The target is thioredoxin from Aspergillus: MAYSLPLDITDRFLCVTSKSEFDTLIESSKVVIIFCTAEWCGPCKAMDPLFYEHAAEYKERSDSMKFVKVDTDDVPELAQELGIRSIPAFLVFENGEKVDSAANPAALKQLVDWAAGQLE

The starting design is a minibinder of 67 residues: SLKEELMSIVEAKLDELEKNGIITKEQREENRKFYRELFEVAKSPETLYAIPKAFMERARELVRQHQ

This is the structural model for those sequences.
Amino acid sequence: MAYSLPLDITDRFLCVTSKSEFDTLIESSKVVIIFCTAEWCGPCKAMDPLFYEHAAEYKERSDSMKFVKVDTDDVPELAQELGIRSIPAFLVFENGEKVDSAANPAALKQLVDWAAGQLE
Amino acid sequence: SLKEELMSIVEAKLDELEKNGIITKEQREENRKFYRELFEVAKSPETLYAIPKAFMERARELVRQHQ
């Protein structure tokens, strides 16, 4: 298929829809930050603007550092494999391995700052 | 500051929700800490204004669910 369409900032990160898509992503990217969420989750929706802000801040590094969302109701087998006990949850994978997690705004900022440092 | 003004709007609404029995004191305190952290780490005006919009949508849903 042709180009991925540009997405507006309110919709649009790579949404992982299968375990195999997730496995391919973490194996092919140096750093992946995953936001585990669900439609019913109010605190998750409150985190969306901050997650989008972090992603936009590192847009020029998107070849190496990916921001993605996983809906835990749509991909429950992935949520189970990742050990998700509560949402919102943020995970960072480096070179295909989970290296840290966060569940609140301050911890997310620290996780993103750390991940960006791995690219230098 | 804008962050303080936006946070005080959120705090006033949380107080109202608690006084009306829609959330508990513990829930109010948890939400206050959560939104304070959001406003603290957010940088852009676009993000700062988006946070209260998301909060108000959640507050309206909590009122509907309380009924």

The site is a largely nonpolar patch formed by target G42, P43, A46, M47, P49, L50 and P105, bordered by the charged E53, E57 and K109. The binder covers it with its second and third helices, while the loop between them reaches target E53 and E57. All structures here are computed, and every verdict on binding is a prediction drawn from scoring a modeled interface, not a measurement. Each round alters the best design so far, called the reference.

Round 1 replaces F with K at position 34, in the binder's second helix, where the ring rests on target P43, A46, M47 and P105. The variant ranks far lower. It has no reliable modeled pose, probably because a charged side chain suits this nonpolar surface poorly.

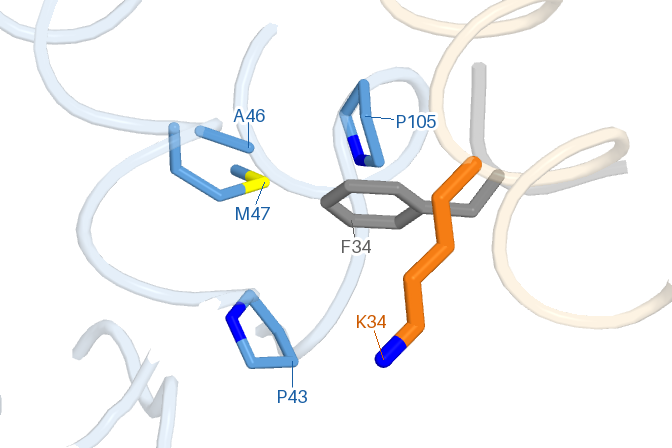
F to K at position 34, with the old side chain gray, the new one orange, and target P43, A46, M47 and P105 blue. Only one of the repeated predictions is pictured each time, with dashes for its possible hydrogen bonds; a bond that most other predictions lack is treated as absent in the text.

Round 2 tries A to W at position 54, a third-helix residue that just grazes target K45 and A46. The predicted loss is large. No dependable pose emerges, which suggests that there is too little room for so bulky a ring.

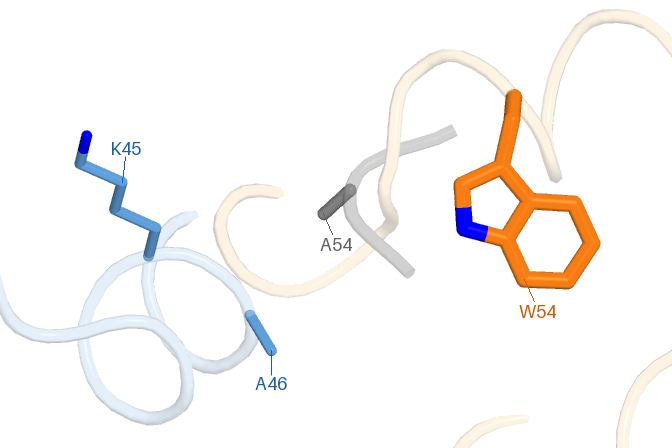
A to W at position 54, overlaid on the earlier design's pose, with target K45 and A46.

Round 3 changes R to F at position 58, where the third helix meets target G42. The result is superior by the score and becomes the reference. The ring still lies on G42, although binder F34 loses target A46 and binder L38 loses target M47. Glycine leaves its backbone exposed, and a flat ring may cover it better than a flexible, charged chain.

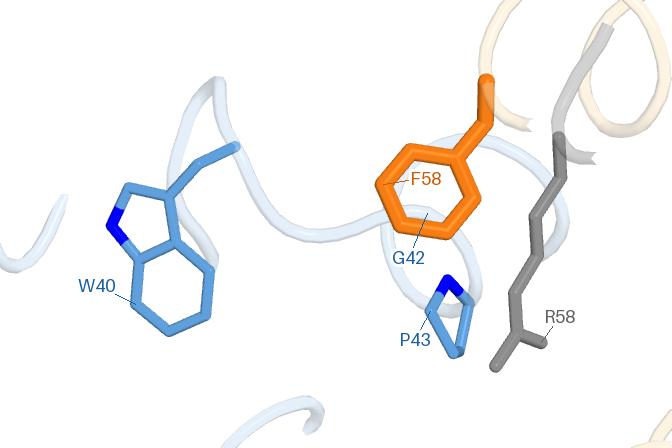
R to F at position 58, with target W40, G42 and P43.

Round 4 tests V to L at position 41, a second-helix residue touching target L50, P105 and K109. The ranking is essentially unchanged, and the reference stays. Leucine keeps the same partners, while binder L38 regains target M47 and binder K43 leans on target E57. Either aliphatic side chain seems to serve.

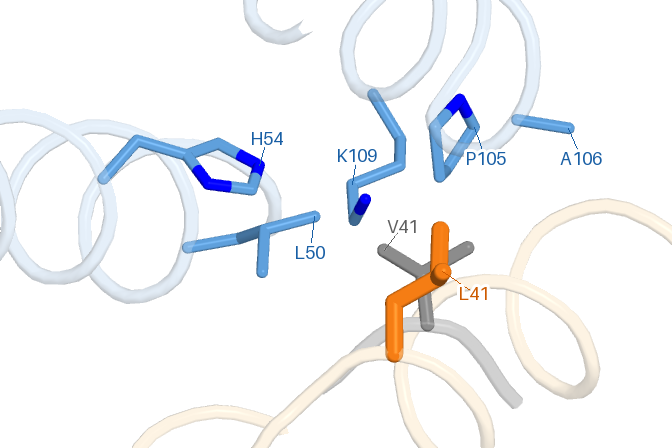
V to L at position 41, with target L50, P105 and K109.

Round 5 makes the replacement A to V at position 50, in the third helix against target P49. This design is far inferior by the score. Valine also touches P49, so the contacts do not explain the drop. Its branch next to the backbone may fit the helix badly.

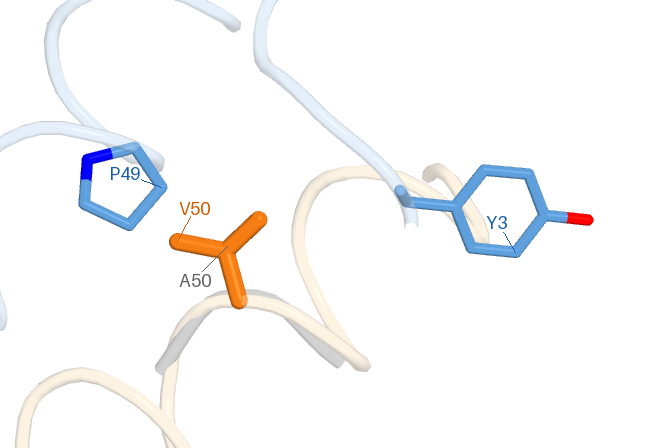
A to V at position 50, with target Y3 and P49.

Round 6 combines E to Q at position 37, V to L at position 41 and T to S at position 47. In the reference, E37 touches target P105, V41 touches target L50, P105 and K109, and T47 lies against target P49 and E53, hydrogen bonding to the latter. The combination ranks higher, and all three replacements enter the reference.

Binder Q37 now also reaches target A106 and hydrogen bonds to its backbone. L41 keeps valine's partners, and S47 retains only the hydrogen bond. Binder F34 gains target P88 and N104, and binder L38 gains target M47, while binder K43 no longer packs against target E53. The new backbone bond is a plausible contributor, but no single replacement can be credited.

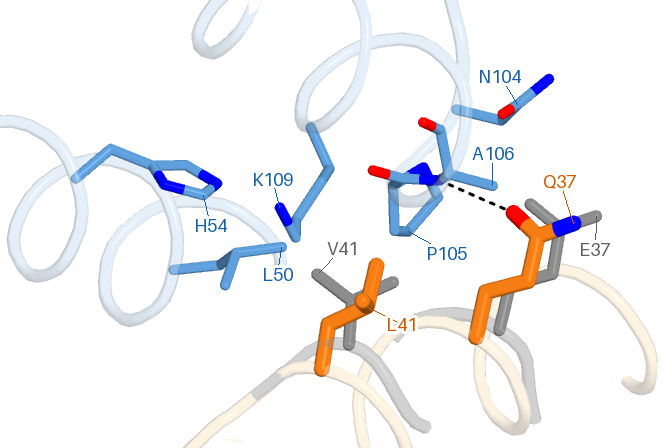
V to L at position 41 and E to Q at position 37, with target L50, P105, A106 and K109.

Round 7 tries F to W at position 34, whose ring now touches target P43, M47, P88, N104 and P105. The outcome is a predicted loss. Tryptophan keeps those partners and adds a hydrogen bond to the backbone of P43, but binder Q37 loses its packing against target A106 amid other small rearrangements. The larger ring may disturb its neighbors' fit.

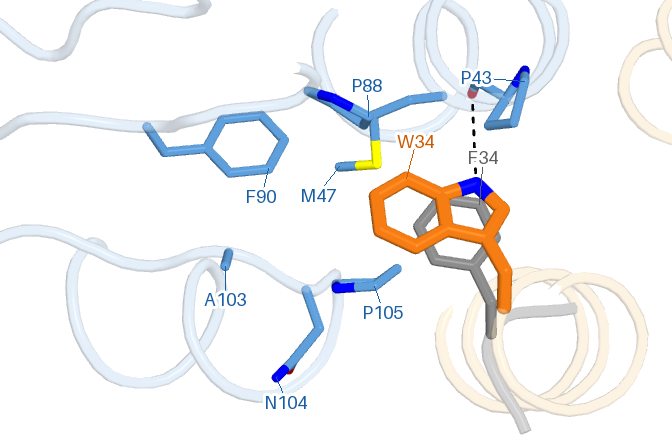
F to W at position 34, with target P43, M47, P88, N104 and P105.

Round 8 joins F to K at position 34, A to S at position 42 and S to M at position 47. Binder F34 sits on the nonpolar patch, A42 in the loop skims target L50 and E53, and S47 hydrogen bonds to target E53. The variant ranks far lower and cannot be placed on the target with confidence. Lysine alone had that effect in round 1, so it may suffice here, and the other replacements cannot be judged.

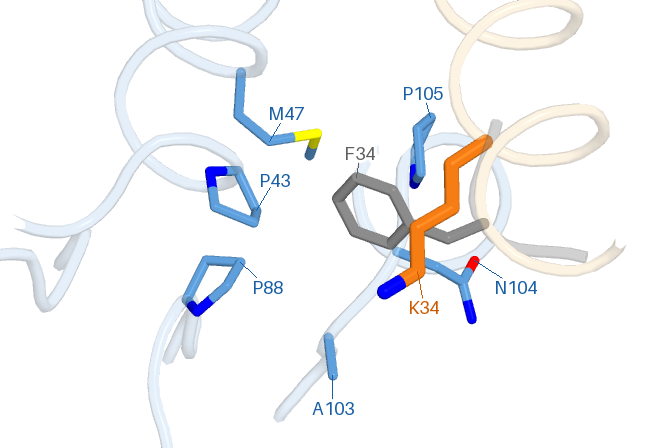
F to K at position 34, with target P43, M47, P88, N104 and P105.

Round 9 changes I to A at position 51, a third-helix residue in light contact with target A46 and P49. A large predicted loss follows. Alanine only brushes A46. So small a change in contacts suggests that isoleucine also fills space that supports the binder's helices.

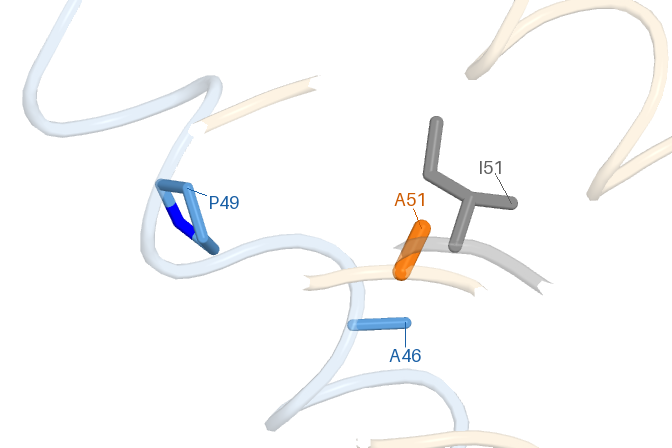
I to A at position 51, with target A46 and P49.

Round 10 tests F to Q at position 34, amid target P43, M47, P88, N104 and P105. It is far inferior by the score, with no trustworthy pose. Since glutamine is neutral, charge alone is unlikely to explain the losses here. The position seems to need a nonpolar ring, with phenylalanine a better size than tryptophan.

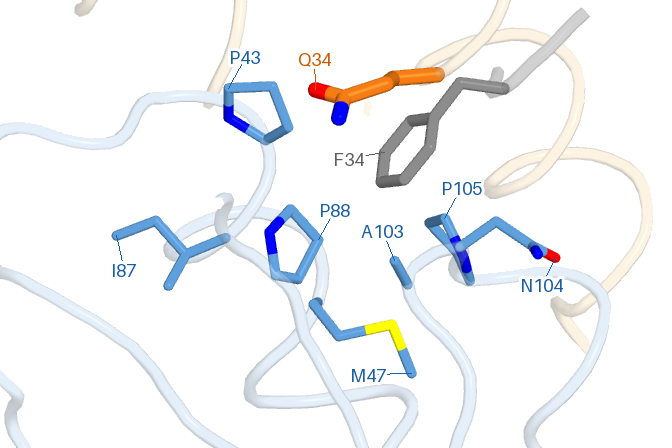
F to Q at position 34, with target P43, M47, P88, N104 and P105.

Round 11 tries Q to H at position 37, where glutamine touches target P105 and A106 and bonds to the A106 backbone. The design ranks far lower. Histidine retains only P105, probably because its rigid ring cannot put a hydrogen bonding group where the amide does.

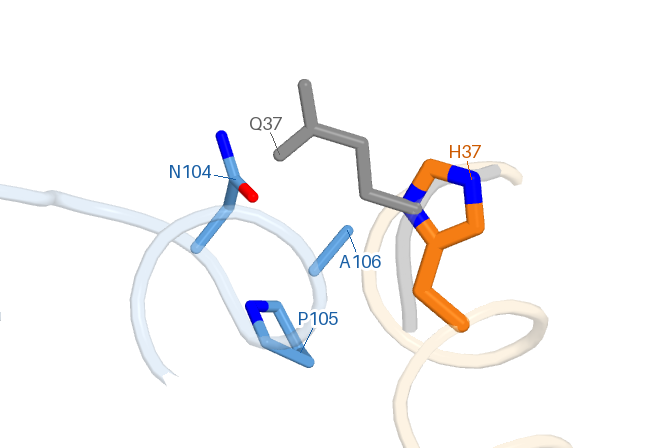
Q to H at position 37, with target N104, P105 and A106.

Round 12 changes Q to I at position 37, starting from the same contacts with target P105 and A106. The predicted loss is large. Isoleucine touches only P105, binder F34 loses target P88 and N104, and binder L41 loses target K109. Both replacements of glutamine remove the backbone bond, which supports the idea that it helps seat the second helix.

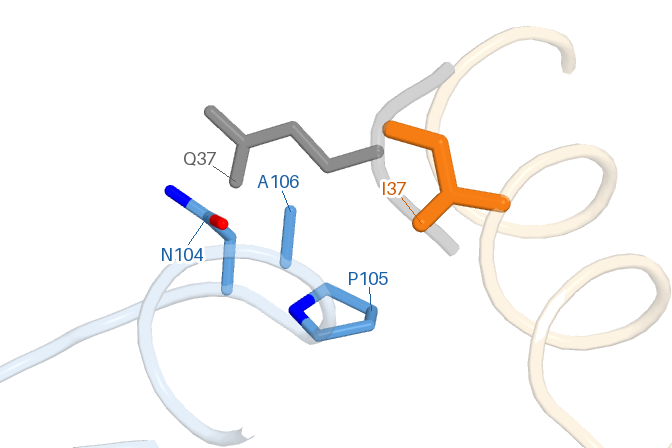
Q to I at position 37, with target N104, P105 and A106.

Round 13 tests A to L at position 50, where alanine rests on target P49. This brings a predicted gain and a new reference. Leucine keeps P49 and extends to target I9. It branches farther from the backbone than valine and favors helices, which may explain their opposite outcomes.

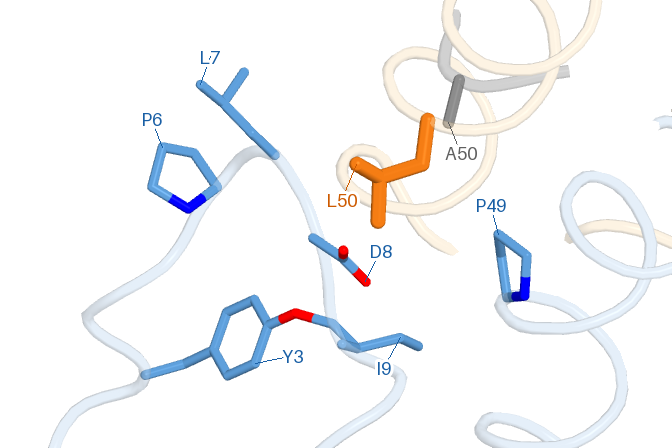
A to L at position 50, with target Y3, P6, I9 and P49.

Round 14 makes the replacement R to S at position 36, a second-helix residue with no lasting target contact. The variant is far inferior by the score. Serine makes no stable contact either, but the pose moves and binder L50 loses target I9. The effect is presumably indirect, perhaps because serine supports the helix less well.

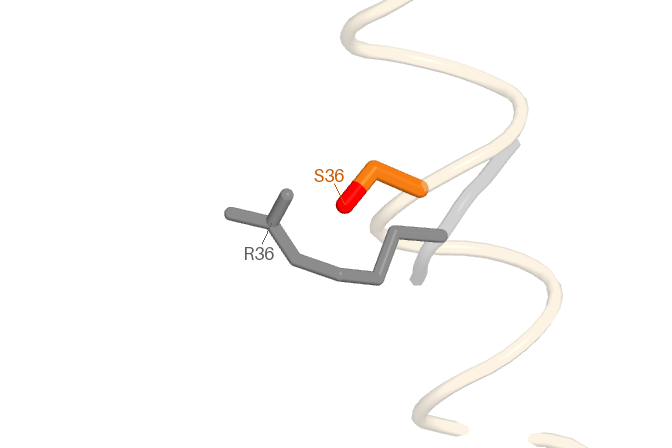
R to S at position 36, with no target residue near enough to draw.

Round 15 tries T to S at position 24, in a binder loop away from the interface. It ranks about level and is not kept. Serine also stays clear of the target, and binder L50 loses target I9. The shared hydroxyl may let serine do threonine's job in the loop.

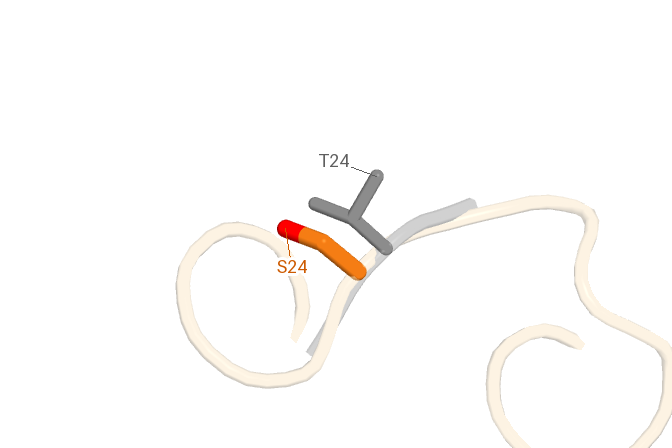
T to S at position 24, with no target residue nearby.

Round 16 changes R to A at position 60, a third-helix residue without a steady partner on the target. The score hardly moves, so the reference stands. Alanine finds no partner either, and binder L50 again loses target I9. This arginine appears dispensable.

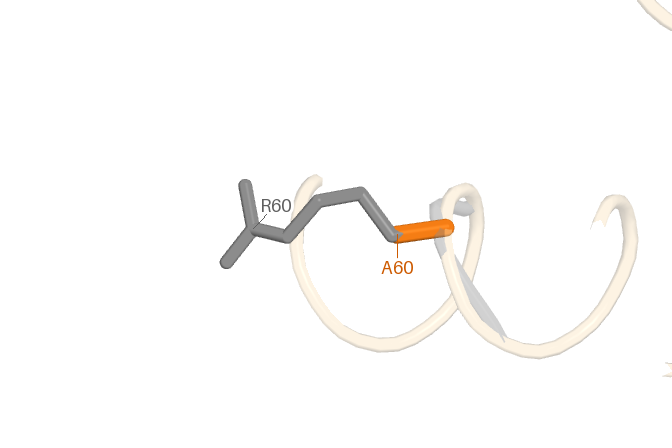
R to A at position 60, with no target residue in drawing range.

Round 17 tests K to R at position 13, in the first helix and off the interface. There is no clear predicted gain or loss, and lysine stays. Arginine preserves the charge and remains off the target. The contact between binder L50 and target I9 disappears once more without cost, so it probably explains neither the gain in round 13 nor the loss in round 14 by itself.

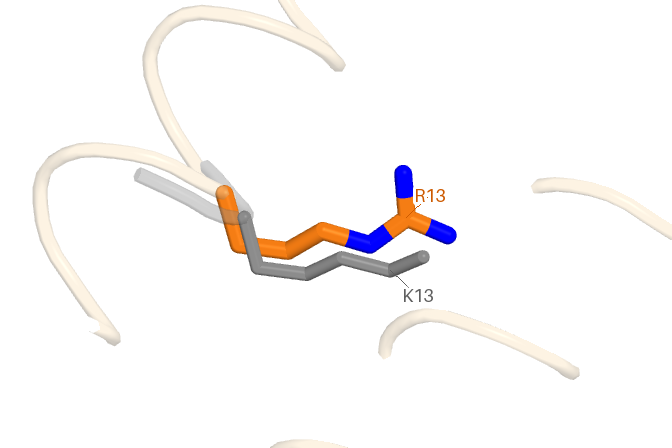
K to R at position 13, with no target residue close by.

Round 18 tries K to I at position 33, a second-helix residue with no persistent target contact. The two designs are comparable by the score, and the reference is retained. Isoleucine gains no contact. Although next to binder F34 in sequence, it probably points away from the site.

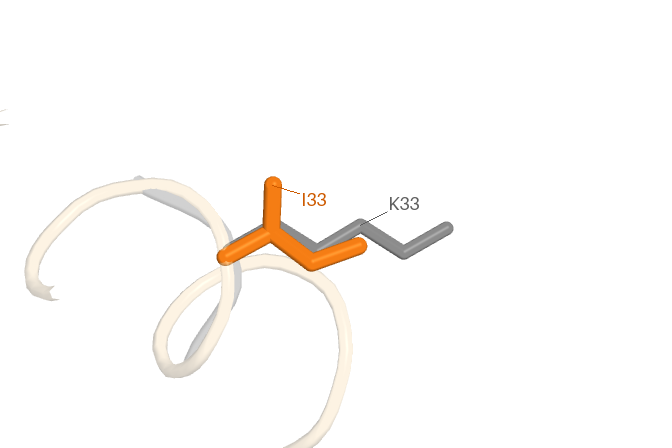
K to I at position 33, with no target residue near enough to show.

Round 19 changes S to Y at position 47, where the third-helix serine hydrogen bonds to target E53. The variant ranks lower. Tyrosine lies against target P49, L50 and E53 and bonds to the backbone of target A46. Binder K43 gains a salt bridge with target E57, and binder L50 reaches target Y3.

However, serine's bond to target E53 is gone, as is the one from the backbone of binder S44. Binder Y35 also loses target A46, and binder L38 loses target L50. The large ring seems to win its contacts at the expense of better ones.

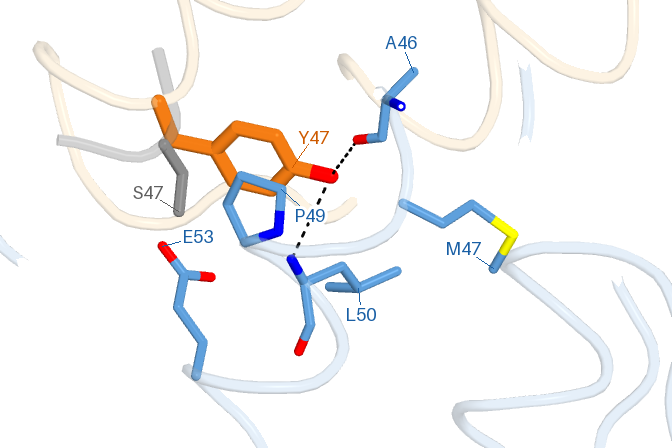
S to Y at position 47, with target A46, P49, L50 and E53.

The best design overall is the reference set in round 13: SLKEELMSIVEAKLDELEKNGIITKEQREENRKFYRQLFELAKSPESLYLIPKAFMEFARELVRQHQ

It carries E to Q at position 37, V to L at 41, T to S at 47, A to L at 50 and R to F at 58. It ranks far higher than the starting design, and its interface is predicted with confidence.

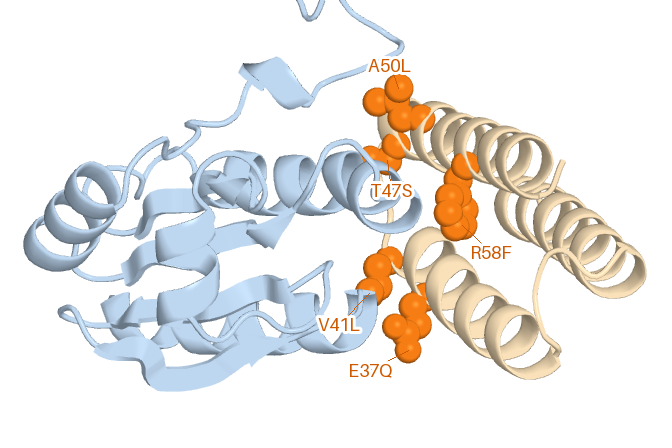
The final complex, with the target pale blue, the binder pale orange and the side chains that differ from the start as orange spheres.

Against this thioredoxin, the predictions favor a nonpolar center flanked by hydrogen bonds. Binder F34, L38 and leucine or valine at 41 cover the surface around target P43, M47, L50 and P105. On the third helix, they favor leucine at 50 and isoleucine at 51 beside target P49, a small residue at 54, and phenylalanine at 58 over target G42 and P43. At the edges, binder Q37 bonds to the backbone of target A106, while the backbone of binder K43, S44 and a small hydroxyl side chain at 47 hold target E53.

The predictions disfavor polar or oversized residues at binder position 34, histidine or isoleucine at 37, large rings at 47 or 54, valine at 50 and alanine at 51. Most positions tested outside the interface tolerate replacement, but binder R36 is better kept than changed to serine, even though it has no steady contact with the target.